The target is a DUF4177 domain-containing protein from unclassified Chloroflexota.

Target sequence, possibly a single domain of the protein: MQPFEYTRRHLRKDEMAARFDKVVGEMNEAGWELARIVPTYGYIRTFWEQQGRGPFNGSYLVFRRQKQESEVL

Starting nanobody, numbered sequentially rather than by an antibody scheme: QVQLVESGGGSVQAGGSLRLSCAASGSWPNPPFEGWYRQAPGKQRELVAAITMQGGTLYADFVKGRFTISRDNAKNTVYLQMNSLKPEDTAVYYCKAHGHKFKRKPEVYVYWGQGTQVTVSS

Co-folded model of the target and the binder:
Amino acid sequence: MQPFEYTRRHLRKDEMAARFDKVVGEMNEAGWELARIVPTYGYIRTFWEQQGRGPFNGSYLVFRRQKQESEVL
Amino acid sequence: QVQLVESGGGSVQAGGSLRLSCAASGSWPNPPFEGWYRQAPGKQRELVAAITMQGGTLYADFVKGRFTISRDNAKNTVYLQMNSLKPEDTAVYYCKAHGHKFKRKPEVYVYWGQGTQVTVSS
Repeated sequence: MQPFEYTRRHLRKDEMAARFDKVVGEMNEAGWELARIVPTYGYIRTFWEQQGRGPFNGSYLVFRRQKQESEVL
Repeated sequence: QVQLVESGGGSVQAGGSLRLSCAASGSWPNPPFEGWYRQAPGKQRELVAAITMQGGTLYADFVKGRFTISRDNAKNTVYLQMNSLKPEDTAVYYCKAHGHKFKRKPEVYVYWGQGTQVTVSS
């Protein structure tokens, strides 16, 4: 089993429906497959609370491909 | 040769439910399904829900908790449970999958289903 390399792209919540296909398609053309979707959240700061997980605001699309073993010239 | 077969579309009244299925057939032993898209007349195709083999999901903002994507790896099938349907959900729904054909070369192939009509009347 060959090791994988990973990269990611972020989609904001307000663009996901319109841009998902284009982003995944471009990555597929470059040989990357979508492997994971990881939700992202905003930041909450209240008067009594410094910080916490805010509302869902998008997702990381994590792509993978197998590393090429014989790329040496 | 690989085919994605959608089923479960149809007509319902607003507030109703439908369950879409997308099954992969052919020489694909376990294709990584990507999810469901929809296209209404005169509009661009847009994502509805995505799912990966590792179980991550993503929903378009307009879903607002009404739809649930799931998969059954034993059956090579992905489902979209659609609840609280609205007239604006009327569209042709497509499933999409991608995968590598040959393990020695990283070629990614993309496959689309033929689409299933969903019609929601007031």

All structures and outcomes described here come from computation, not from measurement.

The first candidate carries Pro32Asn in CDR1. Of the starting design and this variant, the better predicted binder is the variant, by a wide margin. Proline makes no steady contact, whereas asparagine hydrogen-bonds to the target's Glu33 and the backbone of its Leu34. The gain plausibly comes from giving this strand a polar partner. The candidate becomes the template, the design on which further mutations are made.

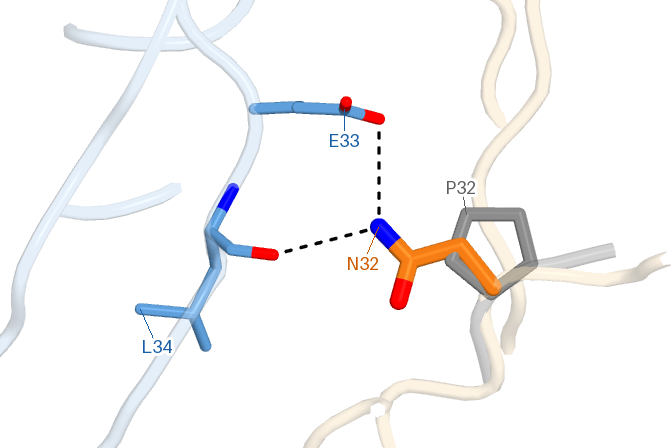
Pro32Asn beside target Glu33 and Leu34, with the old side chain gray, the new one orange and target residues blue. Only one of the repeated predictions is pictured each time, with dashes for its possible hydrogen bonds; the text goes by what most predictions agree on, which may be fewer bonds.

The binder bearing Lys96Arg, in CDR3, is predicted to stick to the target far worse than the template. Lysine forms a salt bridge with the target's helical Asp21, while the arginine variant has no reliable pose. Since the charge is conserved, the bulkier guanidinium group may be what fits poorly.

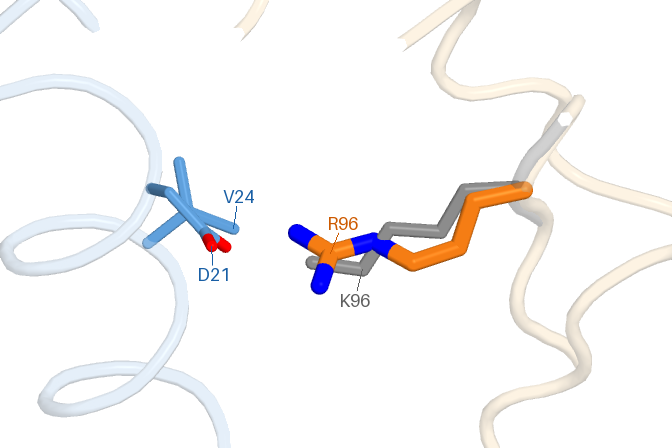
Lys96Arg, overlaid on the template's pose, with target Asp21 and Val24.

With Met53Gln in CDR2, the modelled binder holds the target about as strongly as the template. Either side chain only grazes the target's Ala35 and Arg64, so added polarity seems to matter little. Methionine stays.

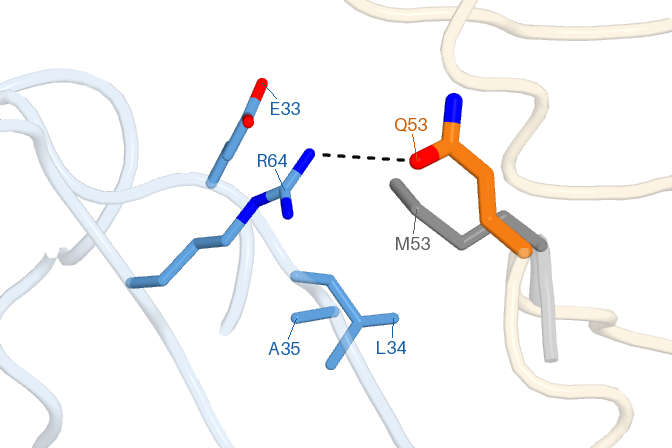
Met53Gln with target Glu33, Leu34, Ala35 and Arg64.

Asn32Ile, in CDR1, gives a much weaker predicted hit than the template. Isoleucine's side chain cannot hydrogen-bond, and the bonds to target Glu33 and Leu34 give way to a faint touch on Glu33. The binder's Tyr37 also loses its hydrogen bond to target Asp21. New framework contacts with target Ala17 apparently cannot compensate.

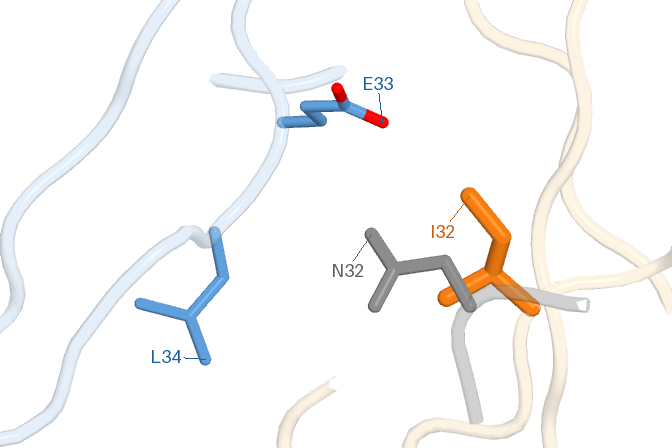
Asn32Ile with target Glu33 and Leu34.

For Glu34Met/His98Tyr/His100Tyr, spanning CDR1 and CDR3, the computed interface binds far worse. Replacing the binder's Glu34 removes a like charge near target Asp21, but also removes packing on target Phe20. Tyr98 rests on target Val24, which histidine only brushed, and Tyr100 hydrogen-bonds to target Asn28 instead of Glu33. The binder's Asn32 loses its bond to the target's Leu34 backbone. The loss cannot be assigned to any one mutation.

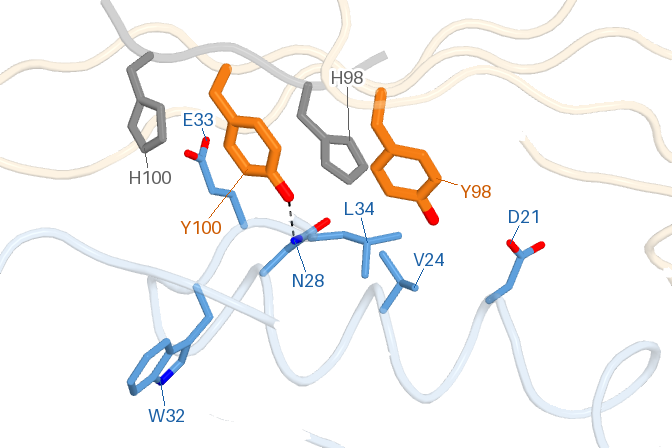
His98Tyr and His100Tyr with target Asp21, Val24, Asn28, Trp32, Glu33 and Leu34.

Following Gln54Asp in CDR2, the binder is expected to bind about as strongly as before. Glutamine packs against the target's Arg36, and aspartate forms a salt bridge with it. The cost of stripping water from the charges may offset their attraction. The template is unchanged.

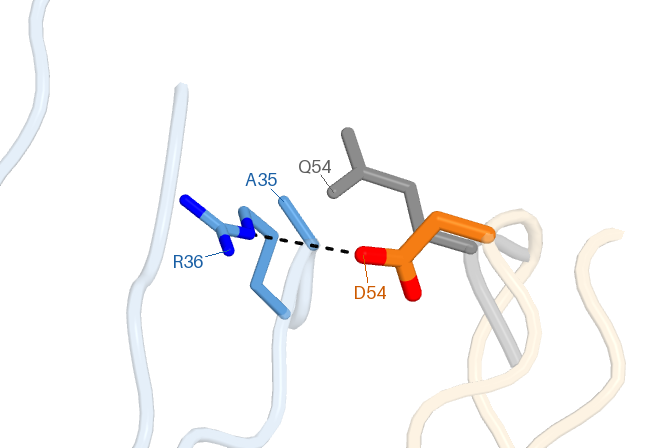
Gln54Asp with target Ala35 and Arg36.

Between the template and the CDR2 variant Thr57Leu, the template is by far the better predicted binder. Both residues make only glancing contact with target Ile37, and the binder's Asp61 gains packing on target Lys13. These contacts do not explain the decline.

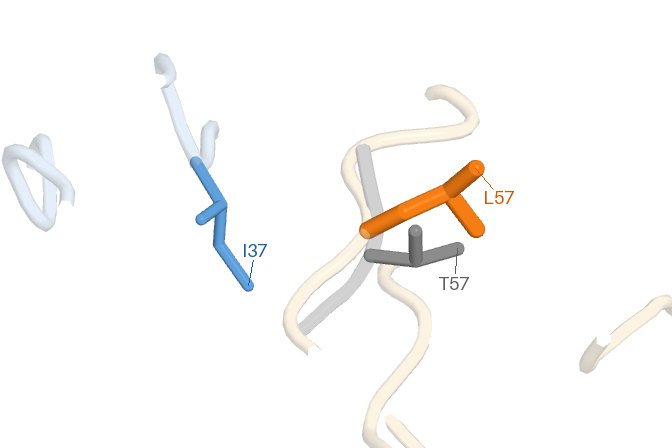
Thr57Leu with target Ile37.

The candidate bearing Asn32Leu/Gly56Ala/Pro106Thr, one mutation in each CDR, is predicted to adhere far worse than the template. It has no dependable pose. In the template, Gly56 and Pro106 merely skim target Ile37 and Gly31, respectively, while Asn32 hydrogen-bonds to target Glu33 and Leu34. Losing the amide is a likely contributor, given the isoleucine result, but it is not isolated here.

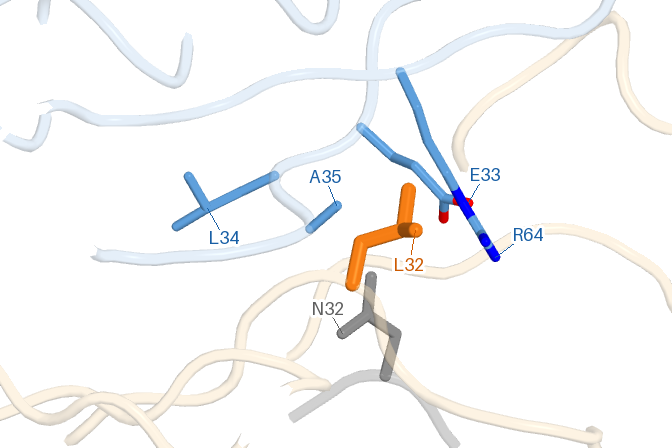
Asn32Leu, overlaid on the template's pose, with target Glu33, Leu34, Ala35 and Arg64.

With Leu58Met in CDR2, predicted binding is much weaker than the template's. Leucine packs on a hydrophobic patch formed by the target's Met16, Phe20 and Ile37, whereas the methionine variant cannot be placed with confidence. Hydrophobicity alone seems insufficient, and a flexible, unbranched chain may suit the patch poorly.

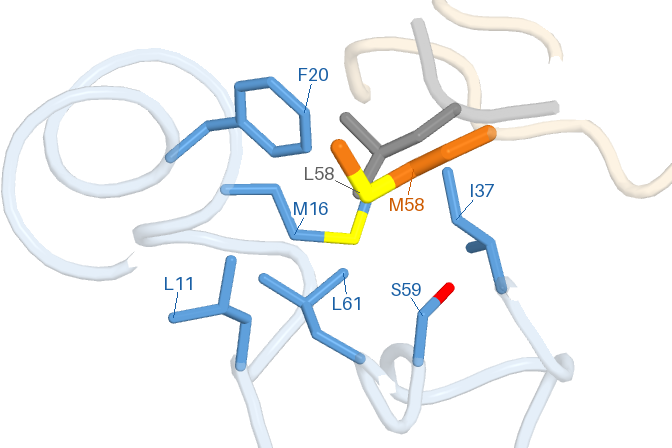
Leu58Met with target Leu11, Met16, Phe20, Ile37, Ser59 and Leu61.

Thr52Trp, also in CDR2, makes a far weaker hit than the template in the predictions. Threonine lies against the target strand from Leu34 to Ile37, and with tryptophan no convincing pose emerges. There is probably no room for an indole ring so close to the strand.

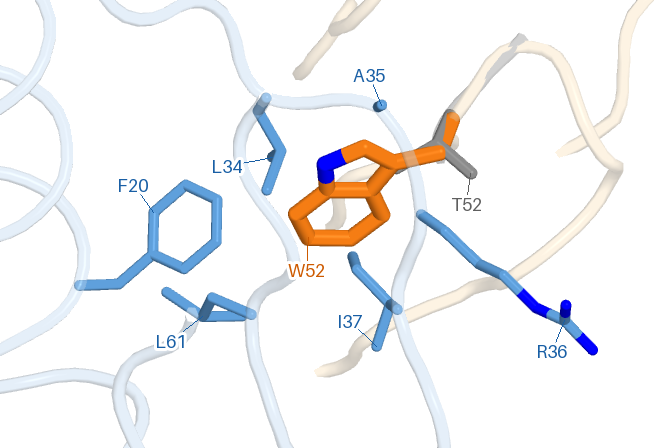
Thr52Trp, overlaid on the template's pose, with target Phe20, Leu34 to Ile37, and Leu61.

For the CDR2 combination Thr52Ala/Gln54Asp/Gly56Ser, the modelled interface binds better. Ala52 still packs on target Leu34, Arg36 and Ile37. Asp54 forms a salt bridge with target Arg36 and pairs backbone to backbone with target Ala35, while the binder's Met53 pairs likewise with target Leu34. Ser56 packs on target Ile37, which glycine scarcely reached, and hydrogen-bonds to its backbone.

CDR2 thus appears to sit more snugly along the strand, outweighing the lost hydrogen bonds from binder Asn32 to target Leu34 and from binder Tyr37 to target Asp21. Gln54Asp alone made no clear difference, so the other mutations probably matter, though their shares are unknown. All three pass into the new template.

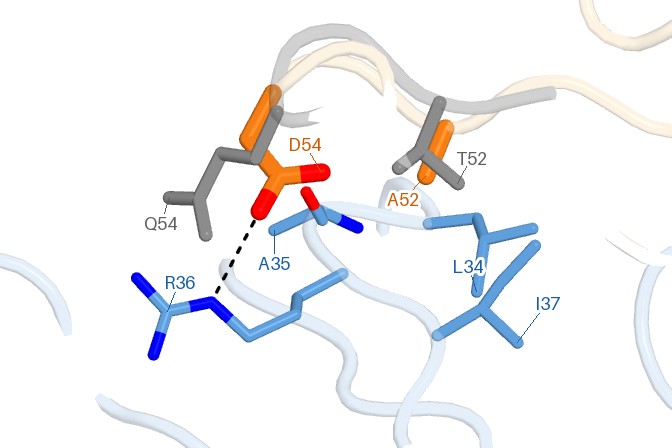
Thr52Ala and Gln54Asp with target Leu34, Ala35, Arg36 and Ile37.

After Asp54Tyr in CDR2, expected binding is about as strong as before. Tyrosine gives up the salt bridge to target Arg36, but hydrogen-bonds to target Tyr6 and Arg64 and packs on Ala35 and Arg64. The backbone pairing with target Ala35 survives. One set of side-chain contacts seems to replace the other, and aspartate is retained.

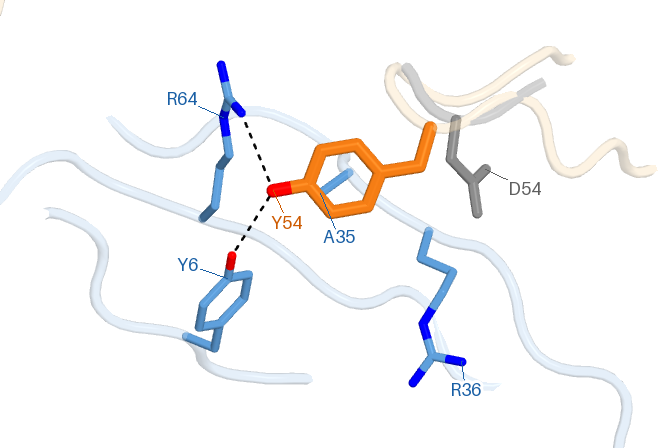
Asp54Tyr with target Tyr6, Ala35, Arg36 and Arg64.

Of the template and Asp54Met/Tyr59Phe/Val110Leu, the better predicted binder is the template. In CDR2, Met54 keeps the backbone pairing with target Ala35 and packs on Arg36 without a salt bridge. Phe59, like tyrosine, hardly meets target Met16, and Leu110 in CDR3 packs on target Asn28 as valine does. The binder's Met53 loses packing on target Arg64. Unlike tyrosine, Met54 offers no replacement polar bonds, which may contribute, but the three effects cannot be separated.

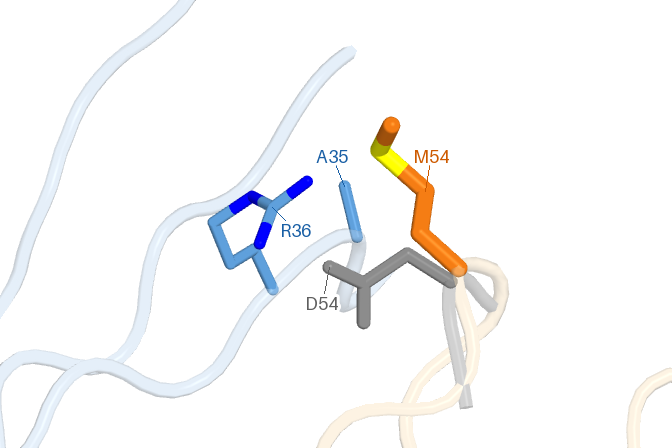
Asp54Met with target Ala35 and Arg36.

The binder bearing Leu58Val in CDR2 is computed to stick better than the template. Valine packs on the same target residues as leucine, Met16, Phe20 and Ile37, while the salt bridge from binder Asp61 to target Lys13 disappears. The contacts do not account for the gain, although a compact, branched side chain may fit more comfortably than leucine or methionine. This candidate becomes the template.

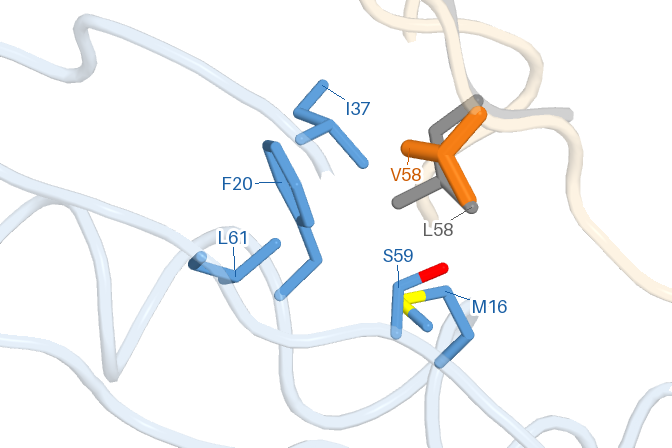
Leu58Val with target Met16, Phe20, Ile37, Ser59 and Leu61.

With Lys96Ile in CDR3, the binder is predicted to bind far less strongly than the template. The salt bridge to target Asp21 is reduced to marginal contact, and the pose shifts. The binder's Asn32 leaves target Glu33 to bond with Asn28 and the Leu34 backbone, and framework packing on target Phe20 and Ala17 is lost. Taken with the arginine result, this suggests that both the charge and the shape of lysine help set the pose.

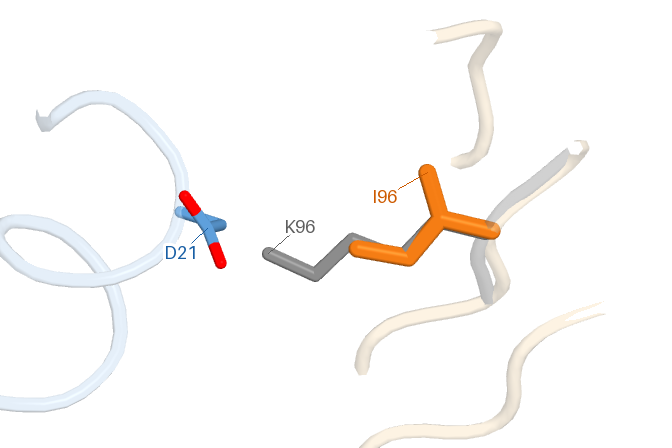
Lys96Ile with target Asp21, the template binder overlaid on the variant's pose.

Ala50Ile, in CDR2, yields a much weaker modelled hit than the template. Alanine packs on target Phe20, and isoleucine reaches Ile37 as well. However, the binder's Tyr37 comes off target Phe20, its Glu46 and Leu47 lose interactions with target Ala17, and its Glu34 nears the like-charged target Asp21. The extra bulk probably props the framework away from the helix.

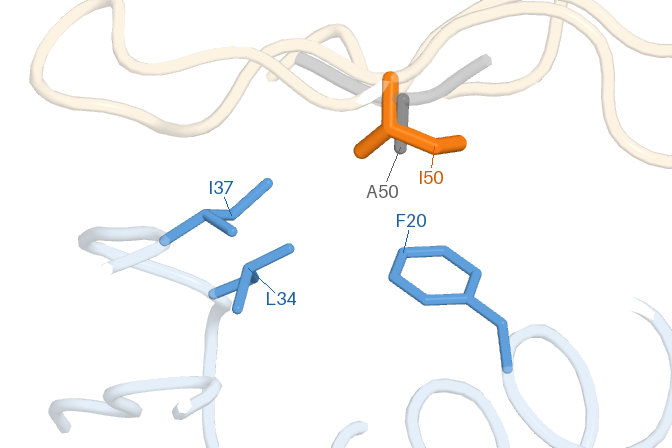
Ala50Ile with target Phe20, Leu34 and Ile37.

For Pro106Leu in CDR3, the predicted interface binds about the same. Both residues just brush the target's loop residues Gly31 and Gln68. The hydrogen bond from binder Asn32 to target Glu33 disappears without evident cost, so that bond alone may not explain asparagine's value. Proline stays.

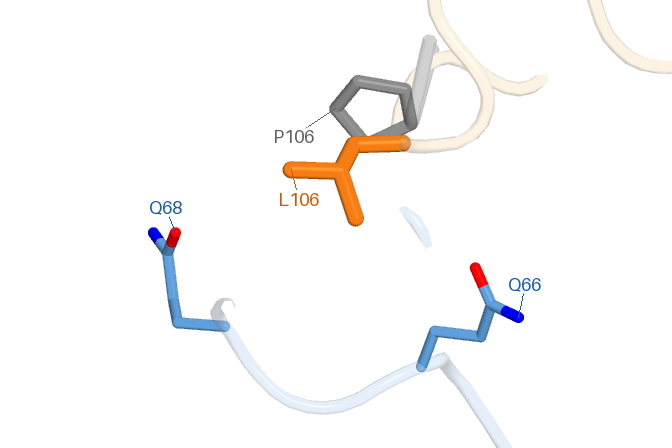
Pro106Leu with target Gln66 and Gln68.

Following Pro106Ala, expected binding is again about as strong as the template's. Alanine makes the same slight contacts with target Gly31 and Gln68, and the binder's Met53 gains a backbone bond to target Ala35. Position 106 appears too peripheral for size to matter much, and the template stands.

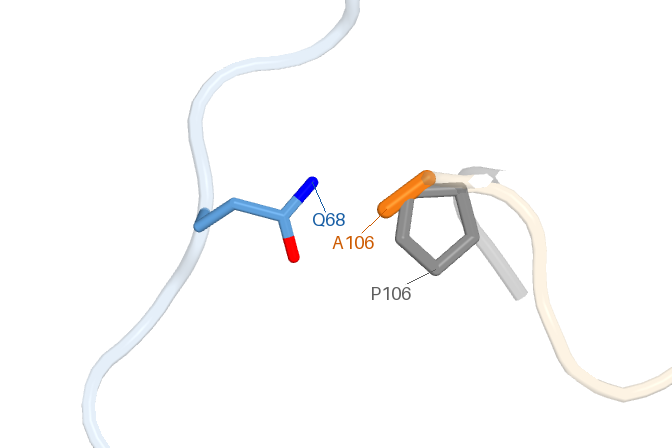
Pro106Ala with target Gln68.

Between the template and Ser56Thr/Val58Trp/Pro106Thr, in CDR2 and CDR3, the predictions favor the template. Thr56 keeps the hydrogen bond to the target's Ile37 backbone and adds packing on Arg36, while Thr106 has no stable contact. Trp58 reaches target Met16 and Ile37 but loses Phe20. The framework also loses interactions with target Phe20 and Ala17, as it does with Ala50Ile. Tryptophan's bulk is a plausible cause, though it is not tested alone.

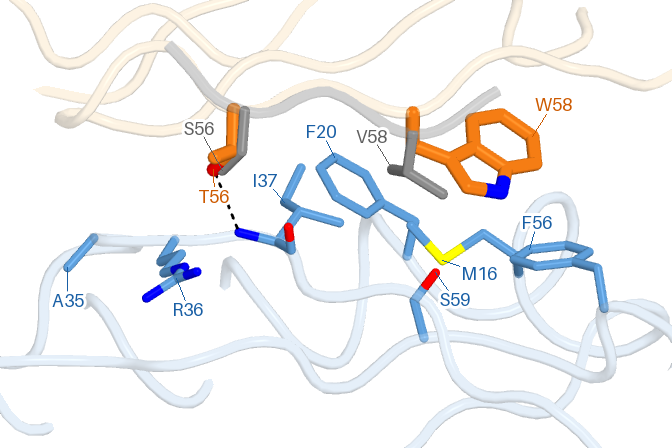
Val58Trp and Ser56Thr with target Met16, Phe20, Ala35 to Ile37, Phe56 and Ser59.

The best design overall carries Pro32Asn/Thr52Ala/Gln54Asp/Gly56Ser/Leu58Val. It has a confidently modelled interface and is predicted to bind far better than the starting nanobody.

Its sequence is: QVQLVESGGGSVQAGGSLRLSCAASGSWPNPNFEGWYRQAPGKQRELVAAIAMDGSTVYADFVKGRFTISRDNAKNTVYLQMNSLKPEDTAVYYCKAHGHKFKRKPEVYVYWGQGTQVTVSS

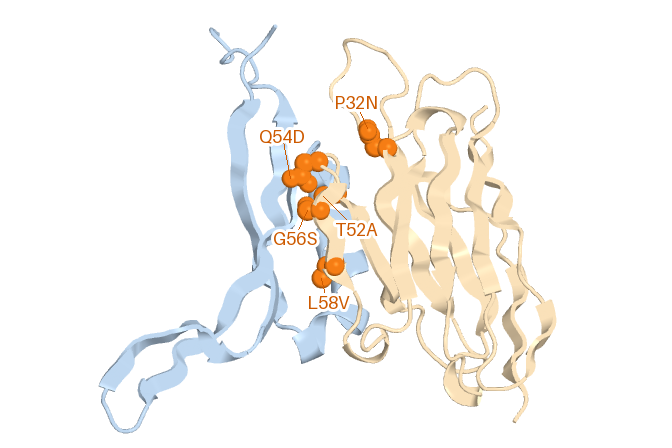
The final complex, with the target pale blue, the binder pale orange and side chains that differ from the start as orange spheres.

The predictions favor a binder that lies close against both the target's helix and its Glu33 to Ile37 strand. On the helix side, they favor lysine at binder position 96 opposite target Asp21, and compact hydrophobic residues, Ala50 and Val58, against target Phe20. These seem to leave room for the framework's Tyr37 and Leu47 to pack on the helix.

Along the strand, they favor polar Asn32 near target Glu33, where the binder's His98 and His100 also hydrogen-bond. They also favor a CDR2 that bonds to the target backbone, with small Ala52 and Ser56 supported as part of a combination. There is more freedom at binder position 53 (methionine or glutamine), 54 (glutamine, aspartate or tyrosine) and 106 (proline, leucine or alanine). The changes the predictions argue against are added bulk at 50 or 52, methionine and probably tryptophan at 58, leucine at 57, branched hydrophobic residues at 32, and replacement of Lys96, even by arginine.